# Editing a minibinder against a bacterial GlcG/HbpS family heme-binding protein

Target sequence: MTRKSIATASINRESATALIAAALSAAKDIGIPAAVAVVDATGYLRAFERTDDAPFLTVDVAVDKAWSSASFGYPTHVWNDYVSNDPKVAPLAYRPRMVAVGGGYPILEDGKLIGGIGISGGTYQQDQDACVAALTALGFELPA

Starting binder sequence: QRRRLSRNVRSLLRYLLRRLRDEGNGGDDEELQEFMKALEKIAKKIKKIDDDDDDDDDELESLYRRAIRLFAAFRRYRRRNQRNEPRV

Predicted starting complex, target first:
Amino acid sequence: MTRKSIATASINRESATALIAAALSAAKDIGIPAAVAVVDATGYLRAFERTDDAPFLTVDVAVDKAWSSASFGYPTHVWNDYVSNDPKVAPLAYRPRMVAVGGGYPILEDGKLIGGIGISGGTYQQDQDACVAALTALGFELPA
Amino acid sequence: QRRRLSRNVRSLLRYLLRRLRDEGNGGDDEELQEFMKALEKIAKKIKKIDDDDDDDDDELESLYRRAIRLFAAFRRYRRRNQRNEPRV
């Protein structure tokens, strides 16, 4: 009899907390305010921090960048490319919670999706750089 | 593990090469050209290691750390040369 279920894994608390700390360190080095969110593989918030100078808009944006990247397993700048360059895909940008702006990355362990990270507070390039710096600091691989 | 380390350094290099290419359309920045040259040198060494056995773990880790340091230097360069772009 074929199994009727699949196994999934989500980032644990210790790794999510460490990833938040690494992201805040990267944001400080870049010189930007930051809201930083980590979601698990099912899209639920796992960890969050926000610098004092990050405007309140960045809270929901960071959470939704993390959610968006974890949902599809692609960085949010990949979705930006799709919605900016393909009229058949552009309507996807109107979905609630969909953030097609750089600064969201899937979190991978041995090629398997275990969550997502989102950073809001700088330009999209700075938010992306902070995500990459945080992931590499903790030994996570980046998506292809 | 060696496989994980190889994937990590390769994925970081892909990001950085793309990132610098996007910056480099201006043409004449000598510092950007030096970053690109250094990254390409690391990429060539990684390609050679991918064809070899277990004896290269120390070199692979060294190259990964060089890429991480180069990324940090690039972020400092960008901080000095920030453009007026909207925050998100």
């Amino acid at each position: 009899m074929t199994r009727k279920s699949i196994a999934t894994a989500s980032i644990n608390r210790e790794s999510a907390t460490a990833l938040i700390a690494a992201a805040l360190s990267a944001a400080k080095d870049i010189g930007i305010p930051a809201a930083v969110a980590v979601v698990d593989a099912t899209g639920y918030l796992r960890a969050f921090e926000r610098t004092d100078d990050a405007p309140f808009l960045t809270v929901d944006v960071a959470v939704d960048k993390a959610w968006s990247s974890a949902s599809f397993g692609y960085p949010t700048h990949v979705w930006n490319d799709y919605v900016s360059n393909d009229p058949k895909v552009a309507p996807l940008a109107y979905r609630p919670r969909m953030v097609a702006v750089g600064g969201g990355y899937p979190i991978l362990e041995d090629g398997k999706l275990i969550g997502g990270i989102g950073i809001s507070g700088g330009t999209y390039q700075q938010d992306q750089d902070a995500c990459v710096a945080a992931l590499t600091a903790l030994g996570f691989e980046l998506p292809a | 593990q060696r496989r994980r380390l190889s994937r990590n350094v390769r994925s970081l290099l892909r990001y950085l090469l793309r990132r610098l290419r996007d910056e480099g359309n201006g043409g004449d920045d000598e510092e950007l050209q030096e970053f690109m040259k250094a990254l390409e040198k690391i990429a060539k060494k990684i390609k050679k290691i991918d064809d070899d056995d277990d004896d290269d773990d120390d070199e692979l880790e060294s190259l990964y750390r060089r890429a991480i340091r180069l990324f940090a230097a690039f972020r400092r360069y960008r901080r000095r040369n920030q453009r007026n772009e909207p925050r998100v």

Every structure and effect described here came from computational prediction, not from measurement.

## Step 1: S11D/F71A

Binder Ser11 hydrogen-bonded to the backbone of target Leu142, and Phe71 rested against target Asp129, Val132 and Ala133. The S11D/F71A change was predicted to hurt binding severely, so the starting design remained the current lead. Asp11 still touched target Leu142 but lost the hydrogen bond, while Ala71 fell short of the target. Losing either the hydroxyl or the ring could have been responsible.

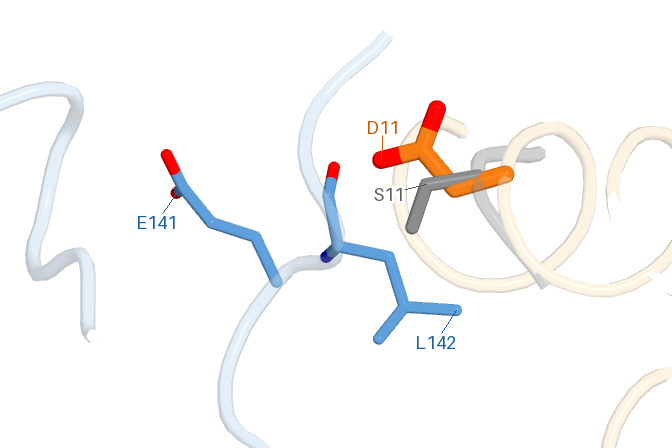
S11D beside target Glu141 and Leu142, with the old side chain gray, the new one orange and target residues blue. These views use one predicted model apiece and draw its polar contacts as dashes; some don't hold up in repeat predictions, and the text doesn't count them.

## Step 2: Y15W/F71Q/V88A

Binder Tyr15 hydrogen-bonded to target Asp129 and touched Val132, the patch that the binder's Phe71 also covered. The terminal Val88 lay against target Val101 and Tyr124. With these edits in place, the binder was predicted to underperform the current lead. Trp15 bonded to target Tyr105 instead, Gln71 left the patch to bond with target Thr136, and Ala88 kept its backbone bonds but lost target Val101. The new bonds apparently did not repay these losses.

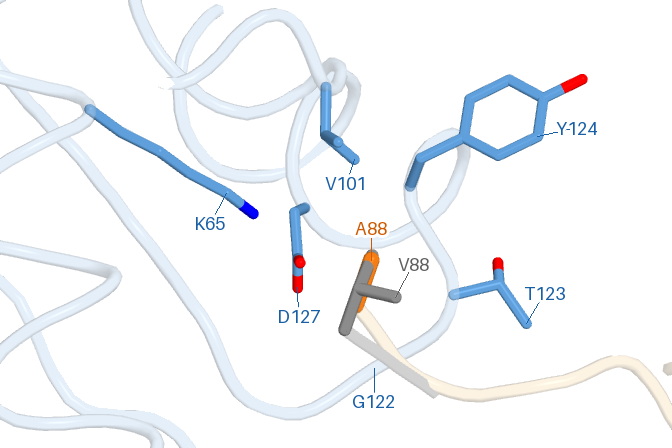
V88A near target Lys65, Val101, Gly122 and Tyr124.

## Step 3: K45A/F71M/Q82P

Binder Lys45 lay away from the interface, Phe71 covered the patch around target Val132, and Gln82 grazed target Ile30 and Gln126. The prediction for this variant was weaker binding. Met71 reached target Ala133 and Thr136 but left Asp129 and Val132, and neither Ala45 nor Pro82 engaged the target. A flexible chain may have covered the patch less well than a flat ring.

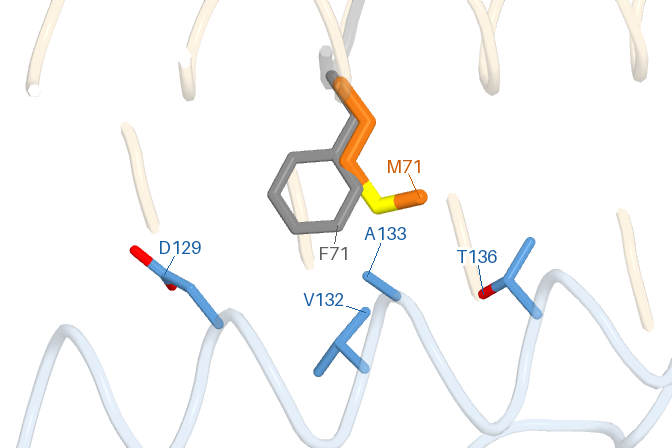
F71M beside target Asp129, Val132, Ala133 and Thr136.

## Step 4: L12S/Y64L/F71K

Binder Leu12 leaned on target Thr136, Tyr64 brushed the same residue, and Phe71 sat nearby on the same target helix. This variant was computed to bind far more weakly than the current lead. It could not be placed reliably on the target. Removing nonpolar surface and bringing a charge toward target Val132 and Ala133 plausibly disrupted the center of the interface.

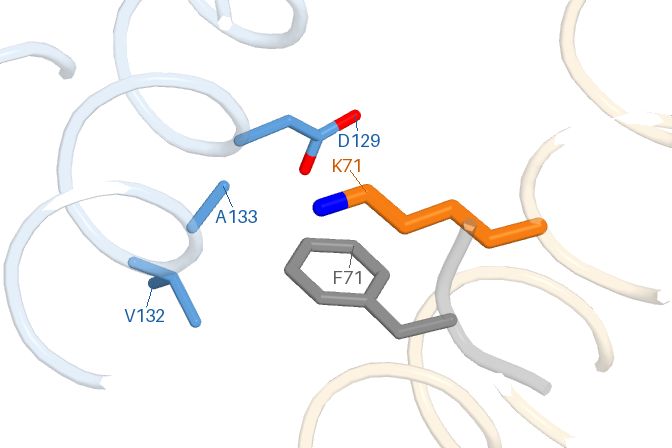
F71K with target Asp129, Val132 and Ala133.

## Step 5: Y15I/V88S

Binder Tyr15 engaged target Asp129 and Val132, while Val88 touched target Val101 and Tyr124 and made backbone bonds nearby. The pair was judged, by prediction, to give a much worse binder. Its position on the target was uncertain. Isoleucine lacks the reach and hydroxyl of tyrosine, a likely cause, though the polar Ser88 may have contributed.

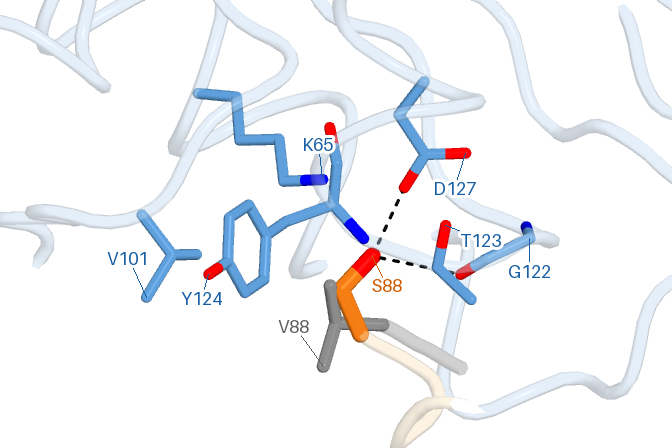
V88S near target Lys65, Val101, Gly122 and Tyr124.

## Step 6: R7K/E85D/R87E

Binder Arg7 formed a salt bridge with target Glu141. In the tail, Glu85 skimmed target Thr123, and Arg87 lay against target Gly121 and Gly122. The binder bearing these edits performed like the current lead in the model and was not kept. Lys7 and Glu87 made only glancing contact and Asp85 none, while Tyr64 gained a bond to the backbone of target Thr136. The lost contacts were probably minor, or offset by that gain.

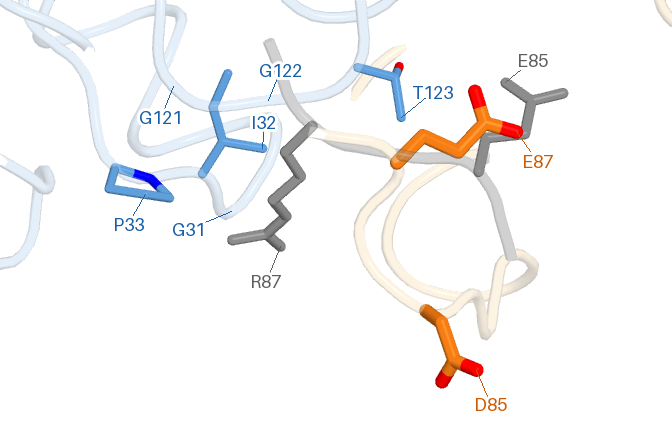
R87E and E85D near target Gly121, Gly122 and Thr123.

## Step 7: R75D/R79M

Binder Arg75 and Arg79 both lay against target Ile30, and Arg79 also touched target Gly31 and bonded to the backbone of Asp29. The change was predicted to hurt binding greatly. No dependable arrangement of the complex emerged. Removing positive charge and adding a carboxylate near target Asp29 and Asp129 probably made this face repulsive.

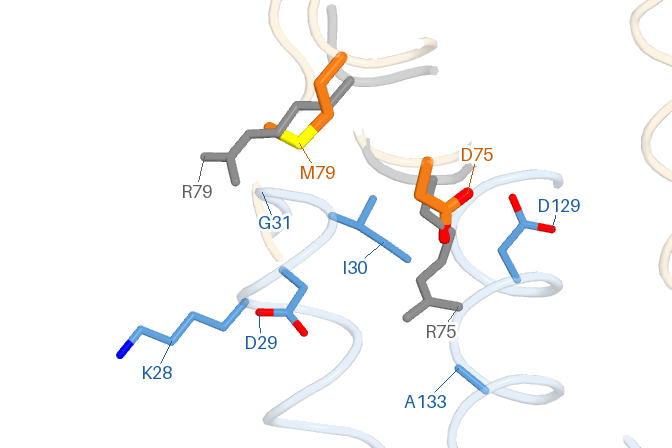
R75D and R79M, laid onto the earlier design's pose, near target Asp29, Ile30, Gly31 and Asp129.

## Step 8: N8Q/Y15A

Binder Asn8 bonded to the backbone of target Gly139 and touched Glu141, while Tyr15 reached target Asp129 and Val132. With N8Q/Y15A in place, the binder was expected to fall far short of the current lead. The model could not settle on a binding position. As in step 5, the loss of Tyr15 was the likelier cause, although it was not tested alone.

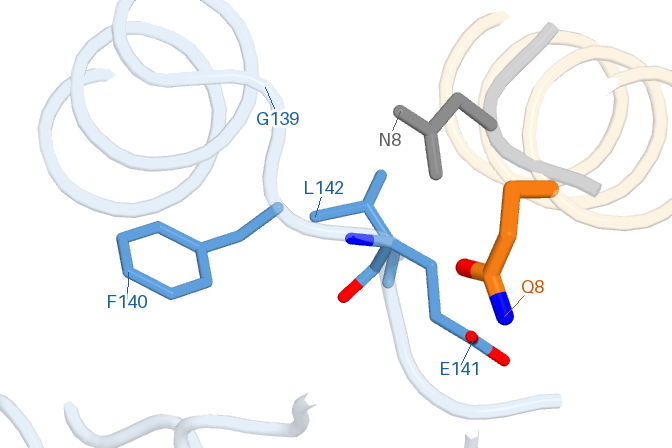
N8Q, laid onto the earlier design's pose, beside target Gly139, Phe140, Glu141 and Leu142.

## Step 9: A72R/R75L

Binder Ala72 made no lasting contact, and Arg75 lay against target Ile30. The prediction was stronger binding, and this variant became the current lead. Arg72 formed a salt bridge with target Asp29, bonded to the side chain and backbone of Ser25, and touched Ala26. Leu75 fitted against target Ile30 and Asp129, and the binder's Tyr64, Ile68 and Arg76 also gained contacts. The pair seemed to put a positive charge within reach of an acid and a nonpolar group beside an isoleucine.

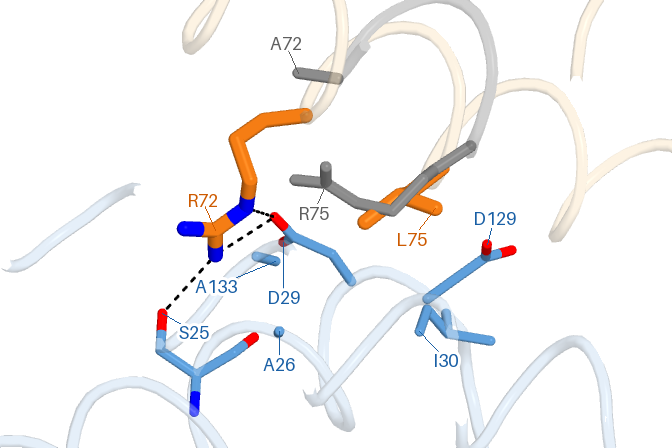
A72R and R75L with target Ser25, Ala26, Asp29, Ile30 and Asp129.

## Step 10: R7N/R19K/R72Y

Binder Arg7, Arg19 and Arg72 formed salt bridges with target Glu141, Asp129 and Asp29, respectively. This variant was computed to bind much more weakly than the current lead, which retained A72R/R75L. Lys19 preserved its bridge, Asn7 lost contact, and Tyr72 turned toward target Ala133. Because the bridge at position 7 had seemed dispensable in step 6, abandoning target Ser25 and Asp29 was the more plausible cost.

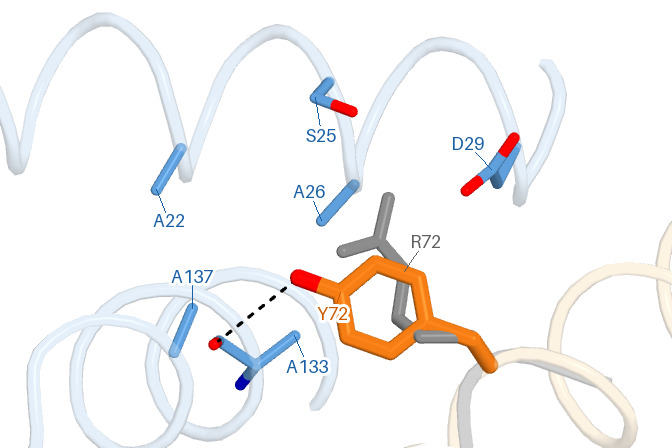
R72Y among target Ser25, Ala26, Asp29 and Ala133.

## Step 11: R7L/F71L

Binder Arg7 paired with target Glu141, and Phe71 spanned target Asp129, Val132 and Ala133. The model indicated a worse binder. Leu7 left the interface, and Leu71 kept target Val132 and Ala133 but missed Asp129. As with methionine, nonpolar character alone seemed not to replace the broad ring, though the lost charge at position 7 may also have counted.

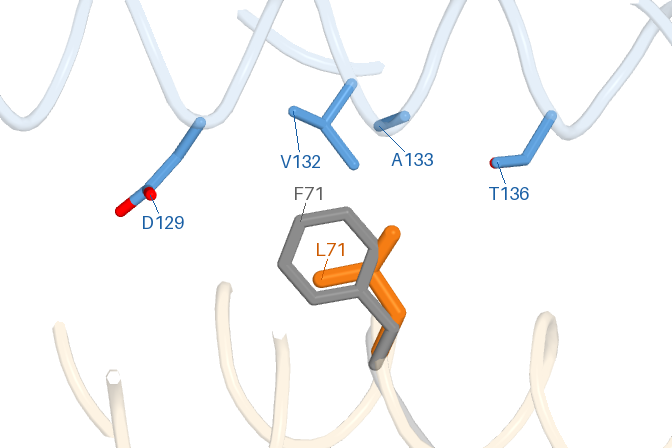
F71L beside target Asp129, Val132, Ala133 and Thr136.

## Step 12: L12Y/L75Y/R76D

Binder Leu12 touched target Thr136, Leu75 touched target Ile30 and Asp129, and Arg76 formed a salt bridge with target Asp29. The binder bearing these edits greatly underperformed the current lead in the prediction. Both tyrosines found extra contacts, including a bond from Tyr75 to target Asp129, but Asp76 disengaged. The binder's Phe71 also lost target Val132, and Ile68 lost target Thr136. The bulky rings may have displaced their neighbors, compounding the charge reversal.

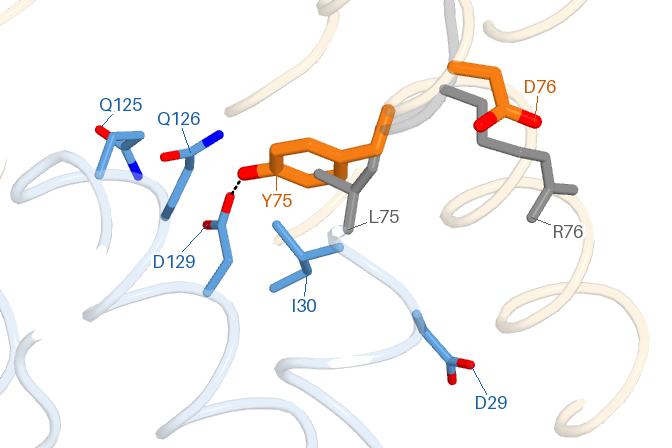
L75Y and R76D near target Asp29, Ile30, Gln126 and Asp129, with the old binder laid onto the new pose.

## Step 13: L12F/I68L/R87Y

Binder Leu12 and Ile68 both rested on target Thr136, and Arg87 touched target Gly122. The change was predicted to hurt binding. Phe12 and Leu68 retained target Thr136, with Phe12 also reaching Val132, while Tyr87 made no lasting contact. The binder's Tyr15 lost a bond to target Gln125. Crowding by the ring at position 12 was possible, but the contacts gave no clear explanation.

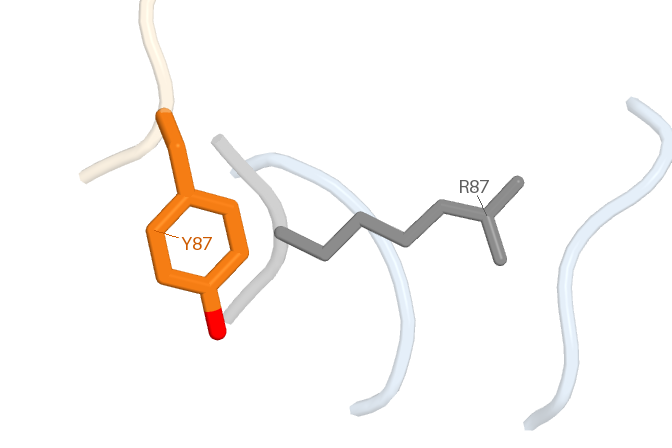
R87Y, with the old binder laid onto the new pose and no target residue close enough to be drawn.

## Step 14: R4E/N8L/L75N

Binder Arg4 grazed target Asp110, Asn8 bonded to the backbone of target Gly139, and Leu75 lay against target Ile30 and Asp129. With these edits in place, the binder was predicted to match the current lead, which stayed unchanged. Glu4 sat near the like charge of target Asp110, Leu8 lay along target Gly139 to Glu141, and Asn75 touched target Asp29 and Ile30. Arg72 lost its bonds to target Ser25. Unless effects canceled, neither those bonds nor leucine at position 75 was essential.

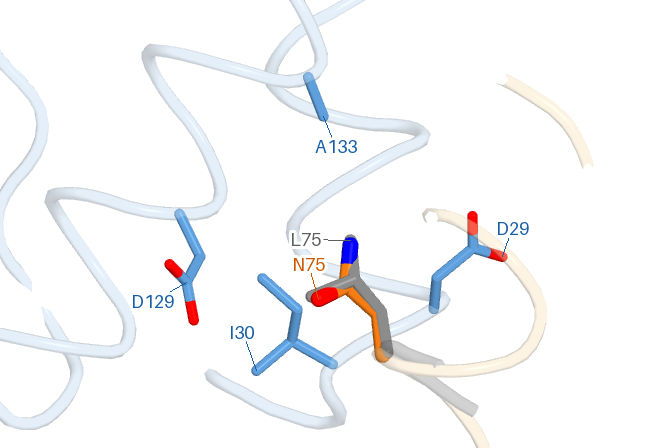
L75N with target Asp29, Ile30, Asp129 and Ala133.

## Step 15: R4M/P86Y/R87L

Binder Arg4 and Pro86 only brushed target Asp110 and Thr123, respectively, and Arg87 touched target Gly122. The prediction was no appreciable difference, and the edits were not adopted. Met4 remained at the fringe, while Tyr86 and Leu87 did not engage the target. These positions near the chain ends apparently contributed little.

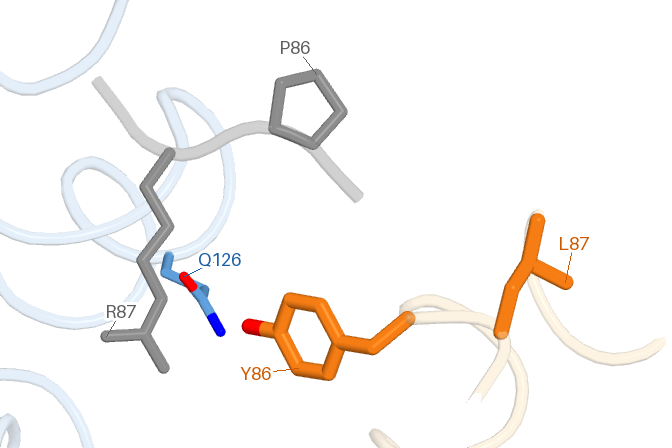
R87L and P86Y near target Gln126, with the old binder laid onto the new pose.

## Step 16: R72E/E85Y

Binder Arg72 engaged target Ser25, Ala26 and Asp29, while Glu85 skimmed target Thr123. This variant was computed to bind more weakly than the current lead. Tyr85 settled against target Thr123, but Glu72 kept only a faint contact with target Asp29. Replacing a salt bridge with facing negative charges was the likely cause, consistent with step 10.

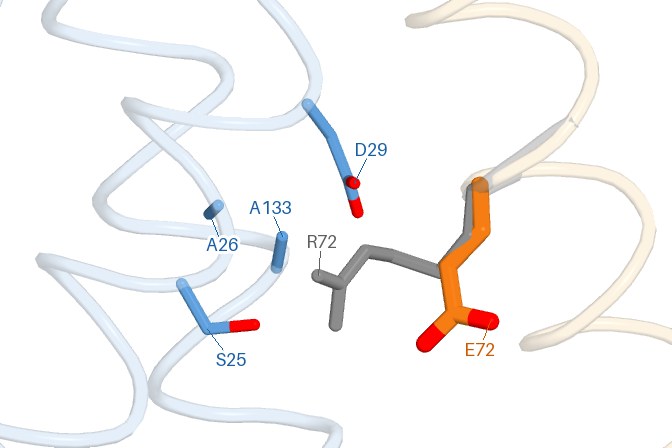
R72E near target Ser25, Ala26, Asp29 and Ala133.

## Step 17: L17R/I68N/R78L

Binder Ile68 rested on target Thr136, whereas Leu17 and Arg78 had no persistent target partner. The model indicated a better binder, which became the current lead. Asn68 stayed against target Thr136 and hydrogen-bonded to both its side chain and its backbone. Arg17 remained clear of the target, Leu78 grazed target Asp129, and Tyr64 gained contact with target Gly139. An amide can satisfy polar groups that isoleucine and leucine merely cover, a plausible source of the gain, though no variant isolated it.

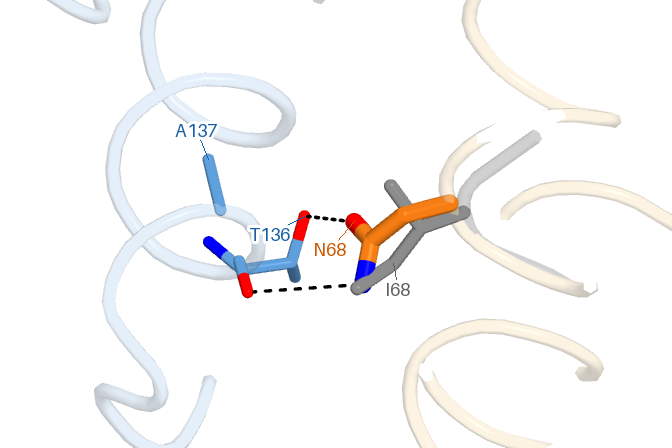
I68N beside target Thr136 and Ala137.

## Step 18: R76H/R79D/E85Y

Binder Arg76 formed a salt bridge with target Asp29, Arg79 bonded to the backbone of target Lys28 and touched Ile30 and Gly31, and Glu85 skimmed target Thr123. The binder bearing these edits underperformed the current lead in the prediction. His76 hydrogen-bonded to target Asp29 in place of the bridge, Asp79 kept only target Ile30, and Tyr85 lay against target Thr123. Losing positive charge here probably mattered, since exposed backbone carbonyls at a helix end suit arginine better than aspartate.

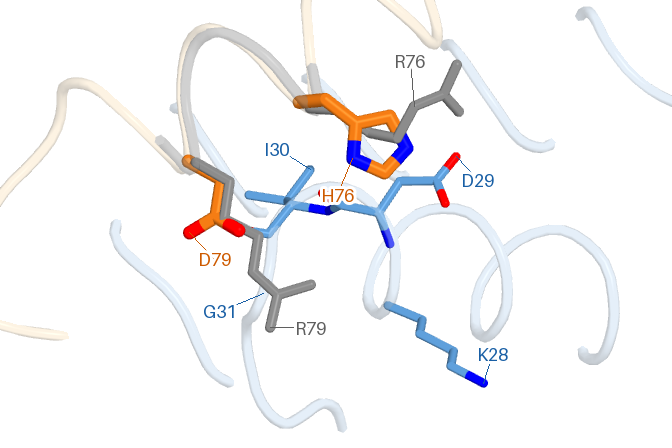
R79D and R76H with target Lys28, Asp29, Ile30 and Gly31.

## Step 19: L12A/F71Y/V88I

Binder Leu12 touched target Thr136 and Phe71 covered target Asp129, Val132 and Ala133, while Val88 no longer held a steady contact. The change was predicted to hurt binding. Ala12 only grazed the target, and Ser11 lost contact with target Leu142. Tyr71 kept target Val132 and Ala133 and bonded to the backbone of Asp129, while Ile88 made backbone bonds to target Ser120 and Gly122. These bonds apparently did not offset the space left at position 12 or the cost of burying a hydroxyl.

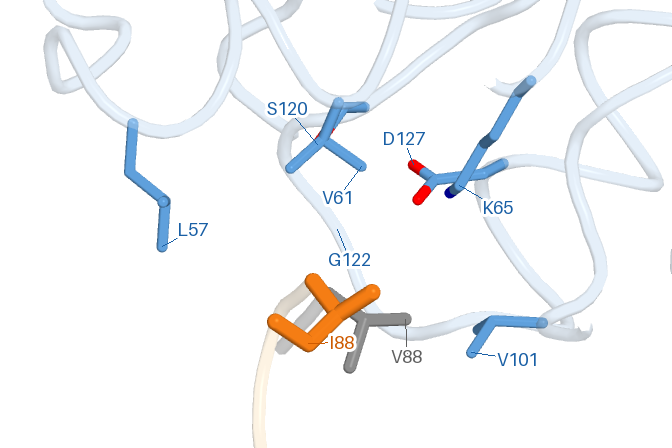
V88I near target Lys65, Val101, Ser120 and Gly122.

## The final design

The best design was that of step 17, carrying L17R/I68N/A72R/R75L/R78L. It had a confidently modelled interface and was predicted to bind far better than the starting design.

Final binder sequence: QRRRLSRNVRSLLRYLRRRLRDEGNGGDDEELQEFMKALEKIAKKIKKIDDDDDDDDDELESLYRRANRLFRAFLRYLRRNQRNEPRV

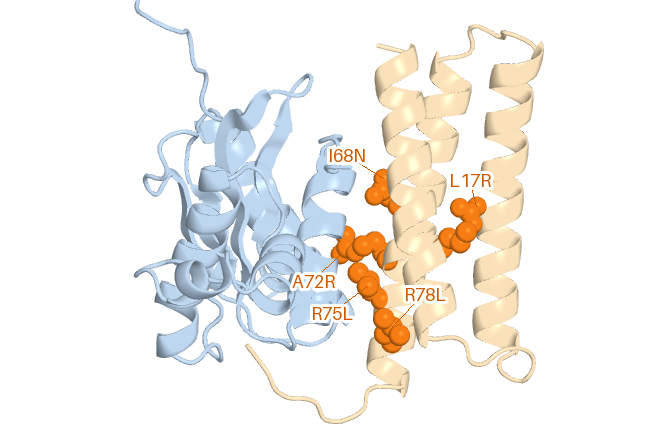
The final complex, with the target pale blue, the binder pale orange and side chains that differ from the start shown as orange spheres.

## What the target wants from a binder

Because edits always came in groups, preferences at single positions were inferred. Along the target helix from Gln125 to Thr136, the predictions favored binder Phe71 over Val132 and Ala133, with Tyr15 hydrogen-bonding and Arg19 forming a salt bridge to target Asp129. Around target Thr136, they favored a medium-sized nonpolar Leu12 and the hydrogen-bonding Tyr64 and Asn68. Every variant that replaced binder Leu12, Tyr15 or Phe71 fared worse.

Around target Asp29 and Ile30, the predictions favored arginines at binder positions 72, 76 and 79, with a compact, uncharged residue such as leucine or asparagine at 75. Binder positions 4, 86 and 87 appeared tolerant. The predictions argued against acidic side chains at 72, 75, 76 or 79, bulky rings at 12, 72 or 75, and giving up the central aromatic contacts for new hydrogen bonds elsewhere.